The target is an anti-sigma factor antagonist from unclassified Candidatus Omnitrophota.

Target sequence: MKIRQSDINGIKVLDVEGDVNMDNSQELRAVLKQLVKDGVKKLLVDLSGSNYIDSSCLATFIEMRKKMNEIDGNIYISSVSGKVKGIFEVSKVDTLFKIFSSKKEALEQI

Starting nanobody, numbered sequentially along the chain: EVQLVESGGGLVQAGGSLRLSCVASGITISNALLAWYRQPPGNERDWVATILGEYTLYADSVKGRFTVSRDNAKNTLYLQMNSLEPEDTATYYCWDKDSEIWGQGTLVTVSS

This is the structural model for those sequences.
Amino acid sequence: MKIRQSDINGIKVLDVEGDVNMDNSQELRAVLKQLVKDGVKKLLVDLSGSNYIDSSCLATFIEMRKKMNEIDGNIYISSVSGKVKGIFEVSKVDTLFKIFSSKKEALEQI
Amino acid sequence: EVQLVESGGGLVQAGGSLRLSCVASGITISNALLAWYRQPPGNERDWVATILGEYTLYADSVKGRFTVSRDNAKNTLYLQMNSLEPEDTATYYCWDKDSEIWGQGTLVTVSS
């Protein structure tokens, strides 16, 4: 798993490449925790490079949503497709997040 | 090997209550994405409730009457069903998303 960070129009963007699972979700968790500590208020996680996430990844997103809300920030998700989309939809966890079909659409509306 | 075993089903009068159990082995349920589904006789399996960590979600038809919970020490998922209606008659299944394993099911029959 590879995470790239960029800043676009005041929005911190994380591009996640590769699958996220229990073995590597600690890396993503560490990145997200540091961004909250740094006071990031607008965070977009783009999943176009990921074909699978497990329950540990979903739990991490939910935890970070809570932490972002505590500092009056928001976490957004984009480019959810394939099996990743299925996990969000079947679990109904998609009701907890603003999910965009693409990074471009997300950046235009945040 | 992941295994889910449901229990607690039975015959109950309308307005009554039942608590279903789903004992898990081969997974640790504390952060698992787990769900209850039900299959009414002659119908498709319908989603009832989901639990992931501290978050719970319910189908509109059961909100306010059903509560999903877990006991991490017993590695057990529960479904507390109150104010049961004949329409709740179904075989109830627990399901783990990551393993995609279903339990064998436990039958709930609600009589008027």

Every structure and binding effect here comes from computation, not laboratory measurement.

## Variant 1

Introduced into the starting design, our current lead, L57E and D98K produce a predicted loss in binding. In the lead, CDR2's L57 rests against target K92, and CDR3's D98 hydrogen-bonds to target S55, close to target D54. Both new charges look complementary, but the variant has no reliable pose to show whether they pair up.

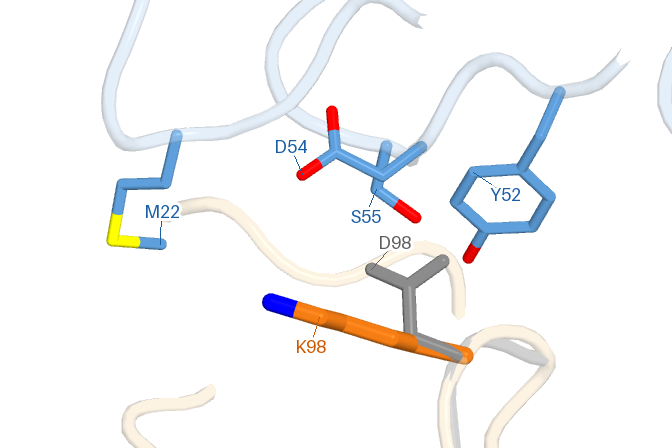
D98K is overlaid on the lead's pose near target D54 and S55, with the old side chain gray, the new orange and target residues blue. In every panel, a dashed line is a polar contact in that particular model; only those that persist from model to model count as bonds in the text.

## Variant 2

The L33Y, Y55F variant seems, by prediction, to bind less strongly than the lead. CDR1's L33 normally touches target S91 and hydrogen-bonds through its backbone to target S55, while CDR2's Y55 meets target I62 and L96. The new placement is uncertain, and we cannot separate the substitutions.

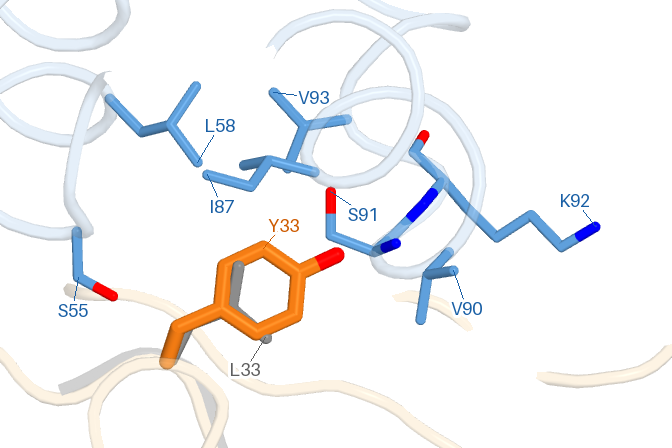
L33Y is overlaid on the lead's pose near target S55 and S91.

## Variant 3

Given W95F, predicted binding drops. The tryptophan in CDR3 lies against target V90. A smaller ring may cover that valine less well, though no dependable pose confirms this.

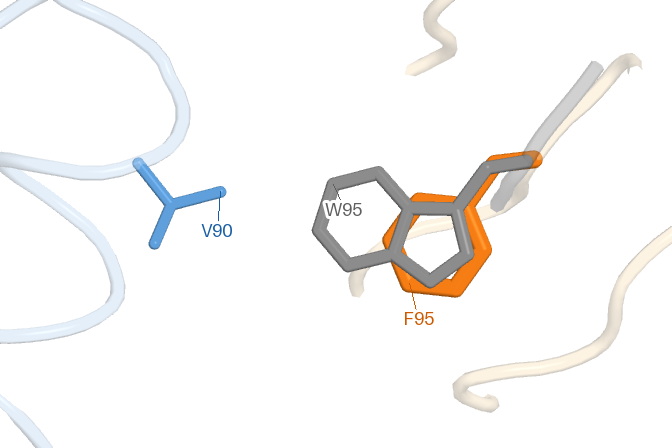
W95F is shown with target V90.

## Variant 4

After L33Y alone, the binder is expected to hold the target more loosely than the lead does, again without a clear pose. So this substitution is costly by itself. Perhaps tyrosine fits poorly where leucine meets target S91.

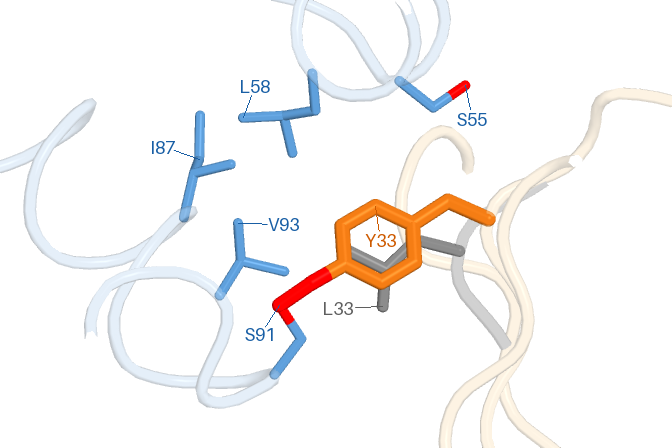
L33Y is shown among target S55, L58 and S91.

## Variant 5

Together, L57Y and D98Q produce a computed loss in binding, with no trustworthy placement. They put a ring in place of the leucine beside target K92 and remove the acid near target D54. Relieving that repulsion sounds helpful, but the aspartate's hydrogen bonds to target S55 may matter more.

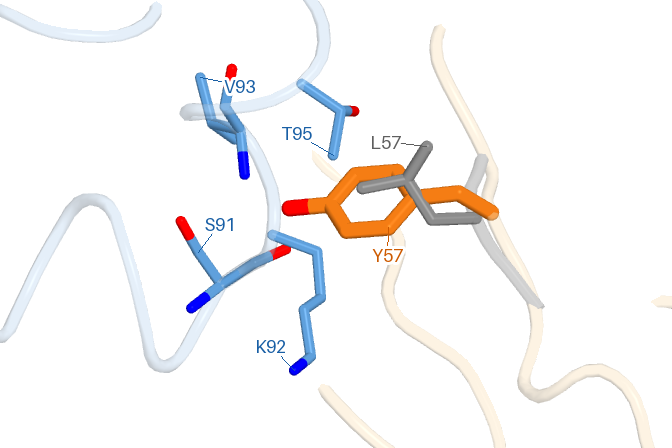
L57Y is overlaid on the lead's pose near target K92 and T95.

## Variant 6

It seems the L57I, D98G variant binds less strongly in the prediction. Isoleucine reshapes the side chain that met target K92, and glycine has none to offer target S55. With the pose unresolved, either could be responsible.

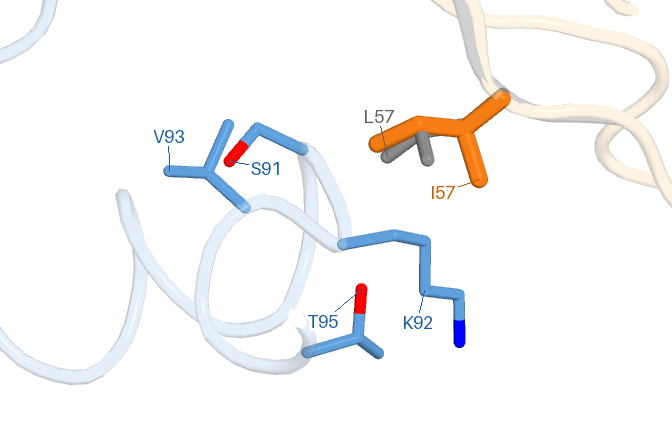
L57I is overlaid on the lead's pose near target K92 and V93.

## Variant 7

With L33F, modelled binding drops and the pose becomes unreliable. Phenylalanine lacks tyrosine's hydroxyl, so we can infer that the hydroxyl is not the whole problem beside target S55 and S91. Shape is a likelier concern.

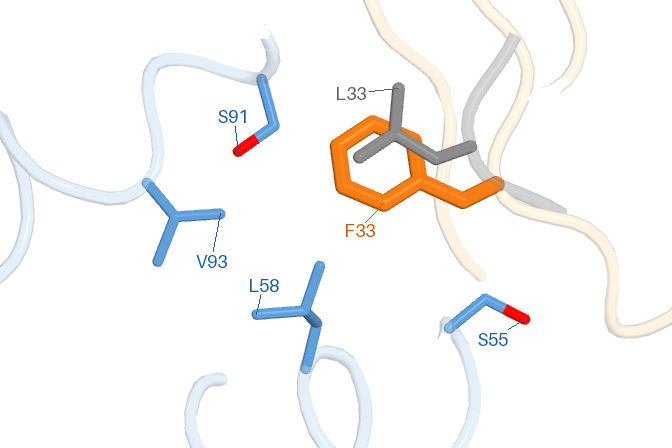
L33F is shown among target S55, L58 and S91.

## Variant 8

After L33H and W95M, the predicted hold is looser. A polar ring replaces the leucine at target S91, and a flexible chain replaces the broad ring on target V90. Either could disturb the packing, but no convincing pose emerges.

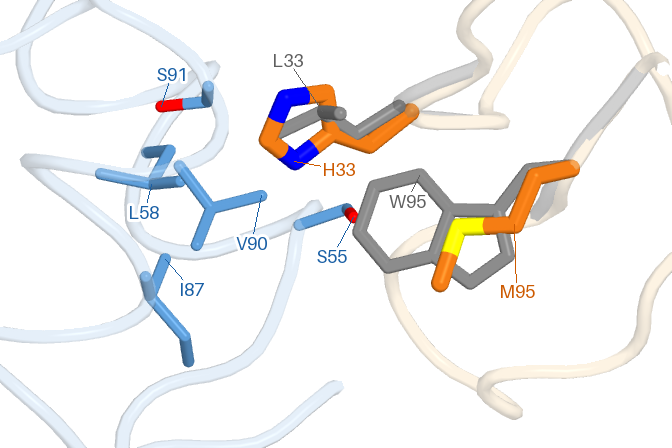
L33H and W95M are overlaid on the lead's pose near target V90 and S91.

## Variant 9

Introduced together, L33H and L57Q produce a predicted loss in binding. The leucines against target S91 and K92 both turn polar, which may cost hydrophobic contact, though the placement is too uncertain to tell.

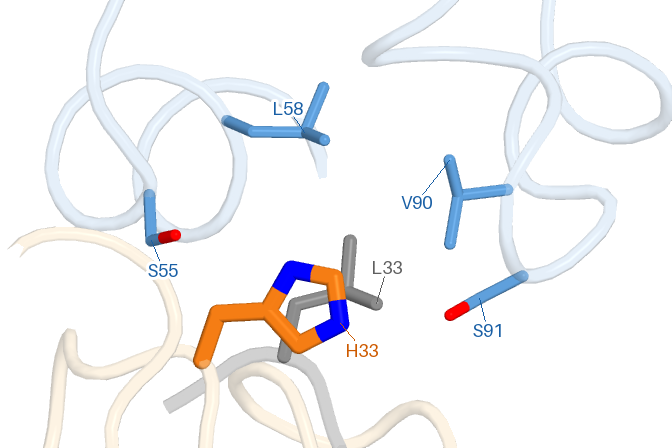
L33H is shown with target S55, V90 and S91.

## Variant 10

The Y55V, D98K variant appears to bind less strongly, as modelled, and lacks a firm pose. Valine has less reach toward target I62 and L96, and lysine displaces the aspartate bonded to target S55. Neither effect is isolated, and the starting design remains our lead.

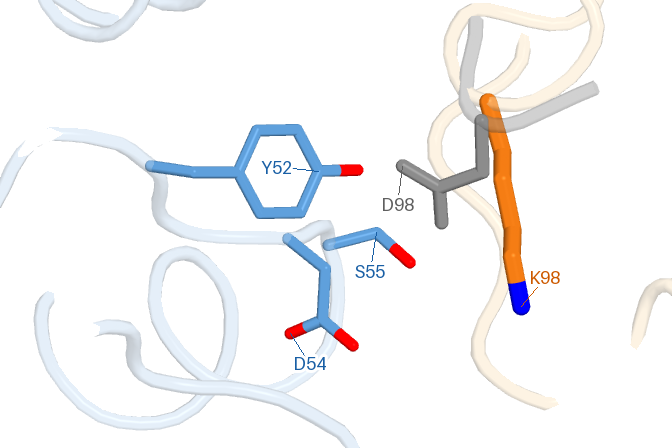
D98K is shown beside target Y52, D54 and S55.

## Variant 11

Given A32D and K97L, predicted binding rises sharply. CDR1's position 32 only grazes target S55, before and after. In CDR3, K97 touched target I87; leucine keeps that contact and also reaches target D54 and S55, where binder D98 loses its packing. Binder L57 gains target L96.

An uncharged, greasy side chain plausibly suits the target's isoleucine better than lysine does, although we cannot credit it alone. Both substitutions carry forward in the new lead.

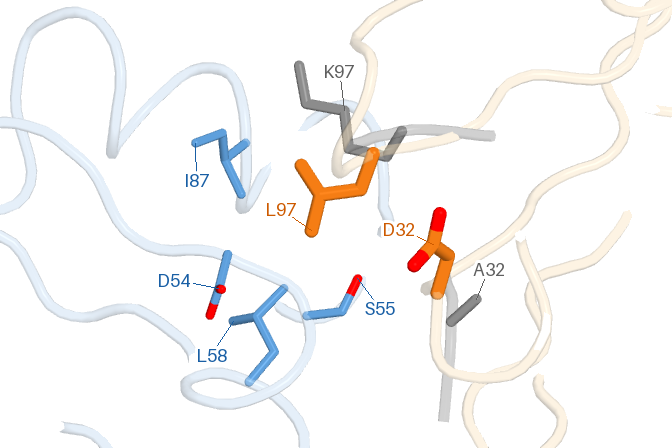
K97L and A32D are shown with target D54, S55 and I87.

## Variant 12

After L52P, the binder is predicted to hold on far more loosely than the current lead. CDR2's L52 sat against target L58 and A59, whereas proline touches target I62 instead. Elsewhere, binder Y37, W95 and L97 lose packing on target V90, S91 and D54, respectively. This suggests that the leucine's fit against the helix helps seat the whole binder.

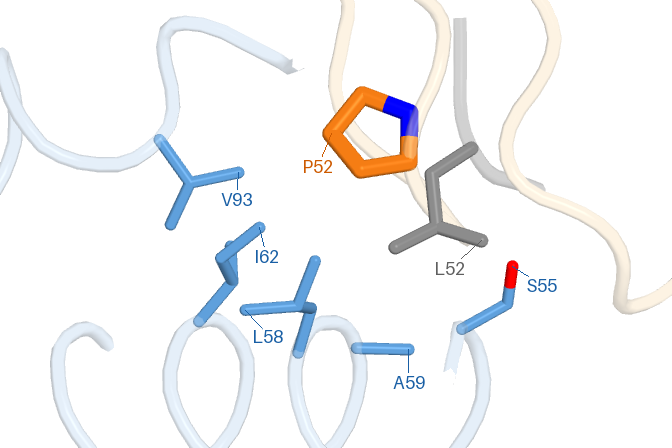
L52P is shown with target L58, A59 and I62.

## Variant 13

Introduced into the lead, L52F and L57I produce a large computed loss in binding, leaving no credible pose. The leucines they replace met target L58 and A59, and target L96, respectively. Both positions stay hydrophobic, so greasiness alone seems insufficient.

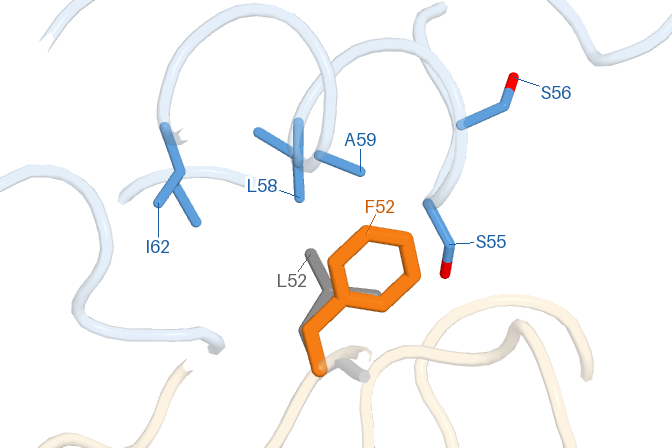
L52F is shown with target L58, A59 and I62.

## Variant 14

The Y55F variant is predicted to bind more strongly than the current lead. In that lead, the tyrosine packs against target I62; phenylalanine reaches both I62 and L96. Dropping the hydroxyl probably lets the ring settle onto this nonpolar patch. Y55F carries forward, and its earlier pairing with L33Y shows how a partner can hide a useful substitution.

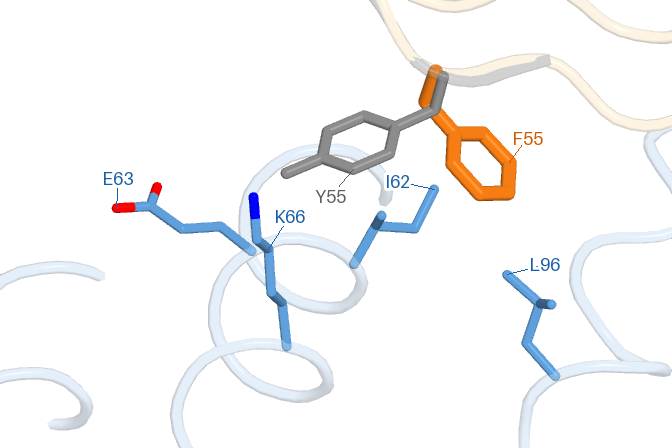
Y55F is shown with target I62, K66 and L96.

## Variant 15

Given T50N and L97I, expected binding drops steeply. CDR2's position 50 keeps its hydrogen bond to the backbone of target S91. But isoleucine at binder position 97 trades target D54, S55 and I87 for V90, and the framework's Y37 loses its hydrogen bond and packing with that valine. Branching nearer the backbone may redirect the side chain, though T50N could contribute.

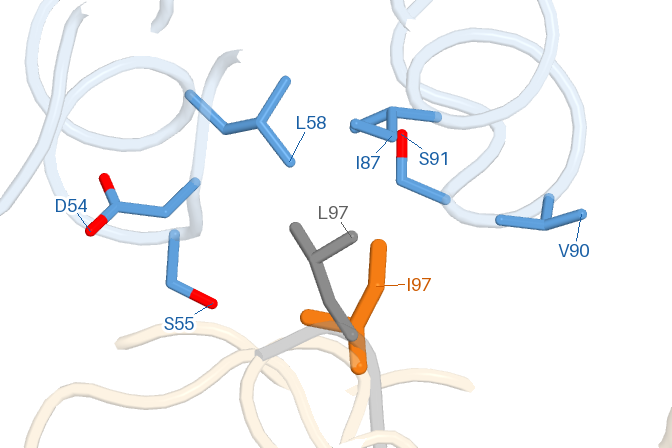
L97I is shown with target S55, I87 and V90.

## Variant 16

After N31L and L57K, the binder holds on more tightly in the prediction. CDR1's position 31 stays at the fringe of target S55. Lysine at binder position 57 keeps target K92 and exchanges L96 for T95, while binder F55 adds target K92 and V93. Binder Y37 loses its contacts with target V90, and binder T50 its hydrogen bond to target S91.

Lysine beside lysine is surprising, but their long carbon stems can pack with the charges pointing apart. These mixed changes do not tell us which substitution helps. Both join the lead.

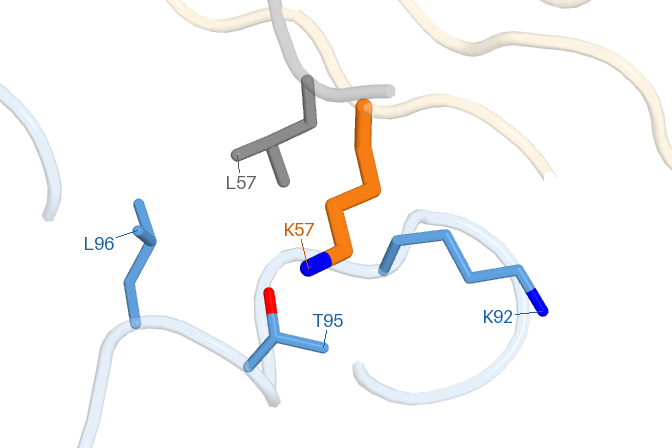
L57K is shown with target K92, T95 and L96.

## Variant 17

Together, L52F and E100Q produce a large predicted loss, with no secure placement. The ring again replaces the leucine on target L58 and A59, and glutamine removes the charge behind CDR3's salt bridge to target K83. L52F now features in two losses, but never alone.

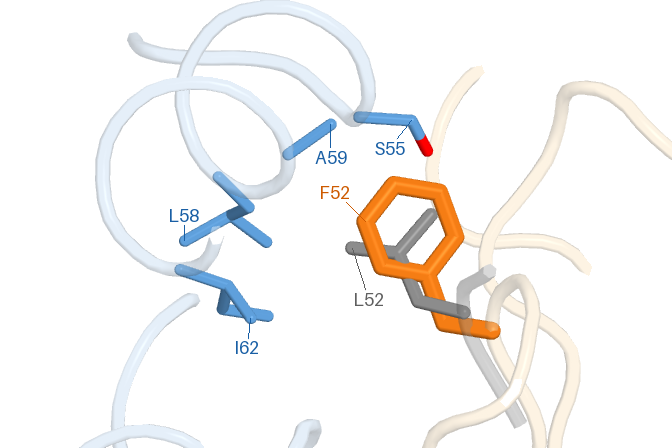
L52F is shown with target S55, L58 and A59.

## Variant 18

It seems the L33I variant binds far less strongly than the lead, as computed. Isoleucine keeps the backbone hydrogen bond to target S55 and the contact with S91, and even adds packing on target S55 and L58. The contacts do not explain this loss: touching more need not mean fitting better.

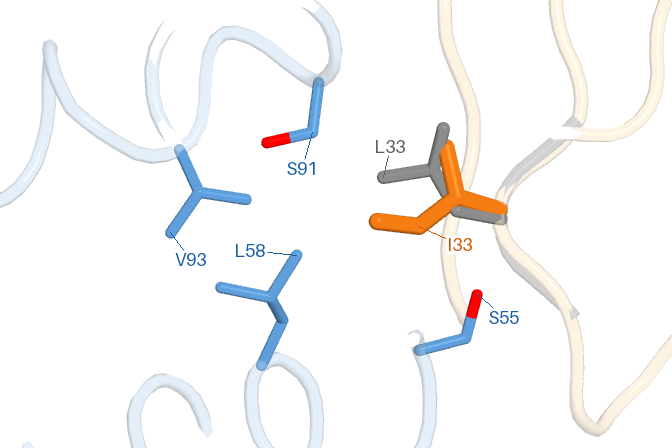
L33I is shown with target S55, L58 and S91.

## Variant 19

Given L33S and T50V, predicted binding falls steeply. Serine loses the leucine's hydrogen bond to target S55 and its packing on target S91. Valine presses against target S91 and K92, which threonine only brushed, while binder L97 loses target I87. The added packing apparently cannot offset those losses.

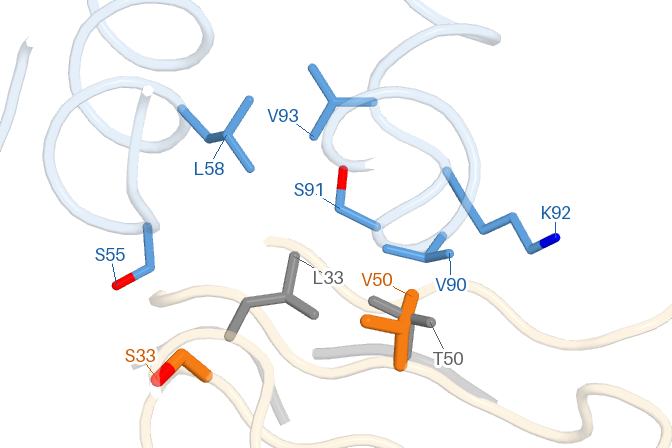
L33S and T50V are shown with target S55, S91 and K92.

## What the target wants

The best design overall is variant 16, carrying N31L, A32D, Y55F, L57K and K97L. It is predicted to bind far better than the start, with a confidently modelled interface.

Final sequence: EVQLVESGGGLVQAGGSLRLSCVASGITISLDLLAWYRQPPGNERDWVATILGEFTKYADSVKGRFTVSRDNAKNTLYLQMNSLEPEDTATYYCWDLDSEIWGQGTLVTVSS

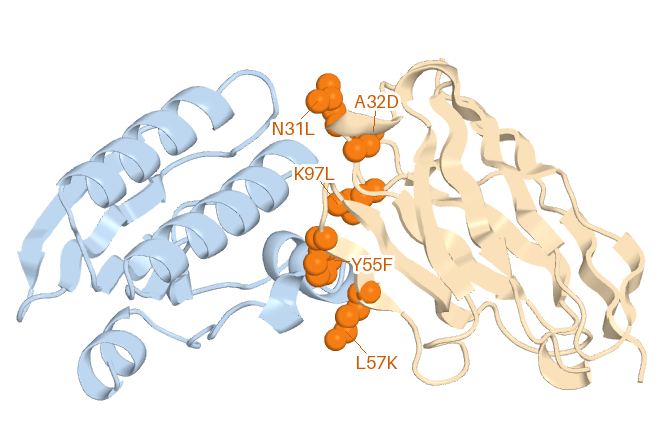
The final complex shows the target in pale blue, the binder in pale orange and the substituted side chains as orange spheres.

The predictions favor closely fitted hydrophobic side chains on a largely helical site. On the binder, that means leucine at 33 against target S91, at 52 against target L58 and A59, and at 97 against target I87. They favor phenylalanine at 55 across target I62, K92, V93 and L96, and tryptophan at 95 on target V90. The framework's W47 rests against target K92, as does K57, whose long side chain also reaches target T95.

They also favor retaining the polar links: binder L33's backbone and D98 to target S55, and binder E100 to target K83. The case for the two acids, like that for K57 and L97, rests on paired substitutions.

What the predictions discourage is a ring or isoleucine at binder position 33, proline at 52 and a smaller ring at 95. Above all, they caution against assuming that similar hydrophobic residues are interchangeable, or that nearby charges alone tell us what to substitute.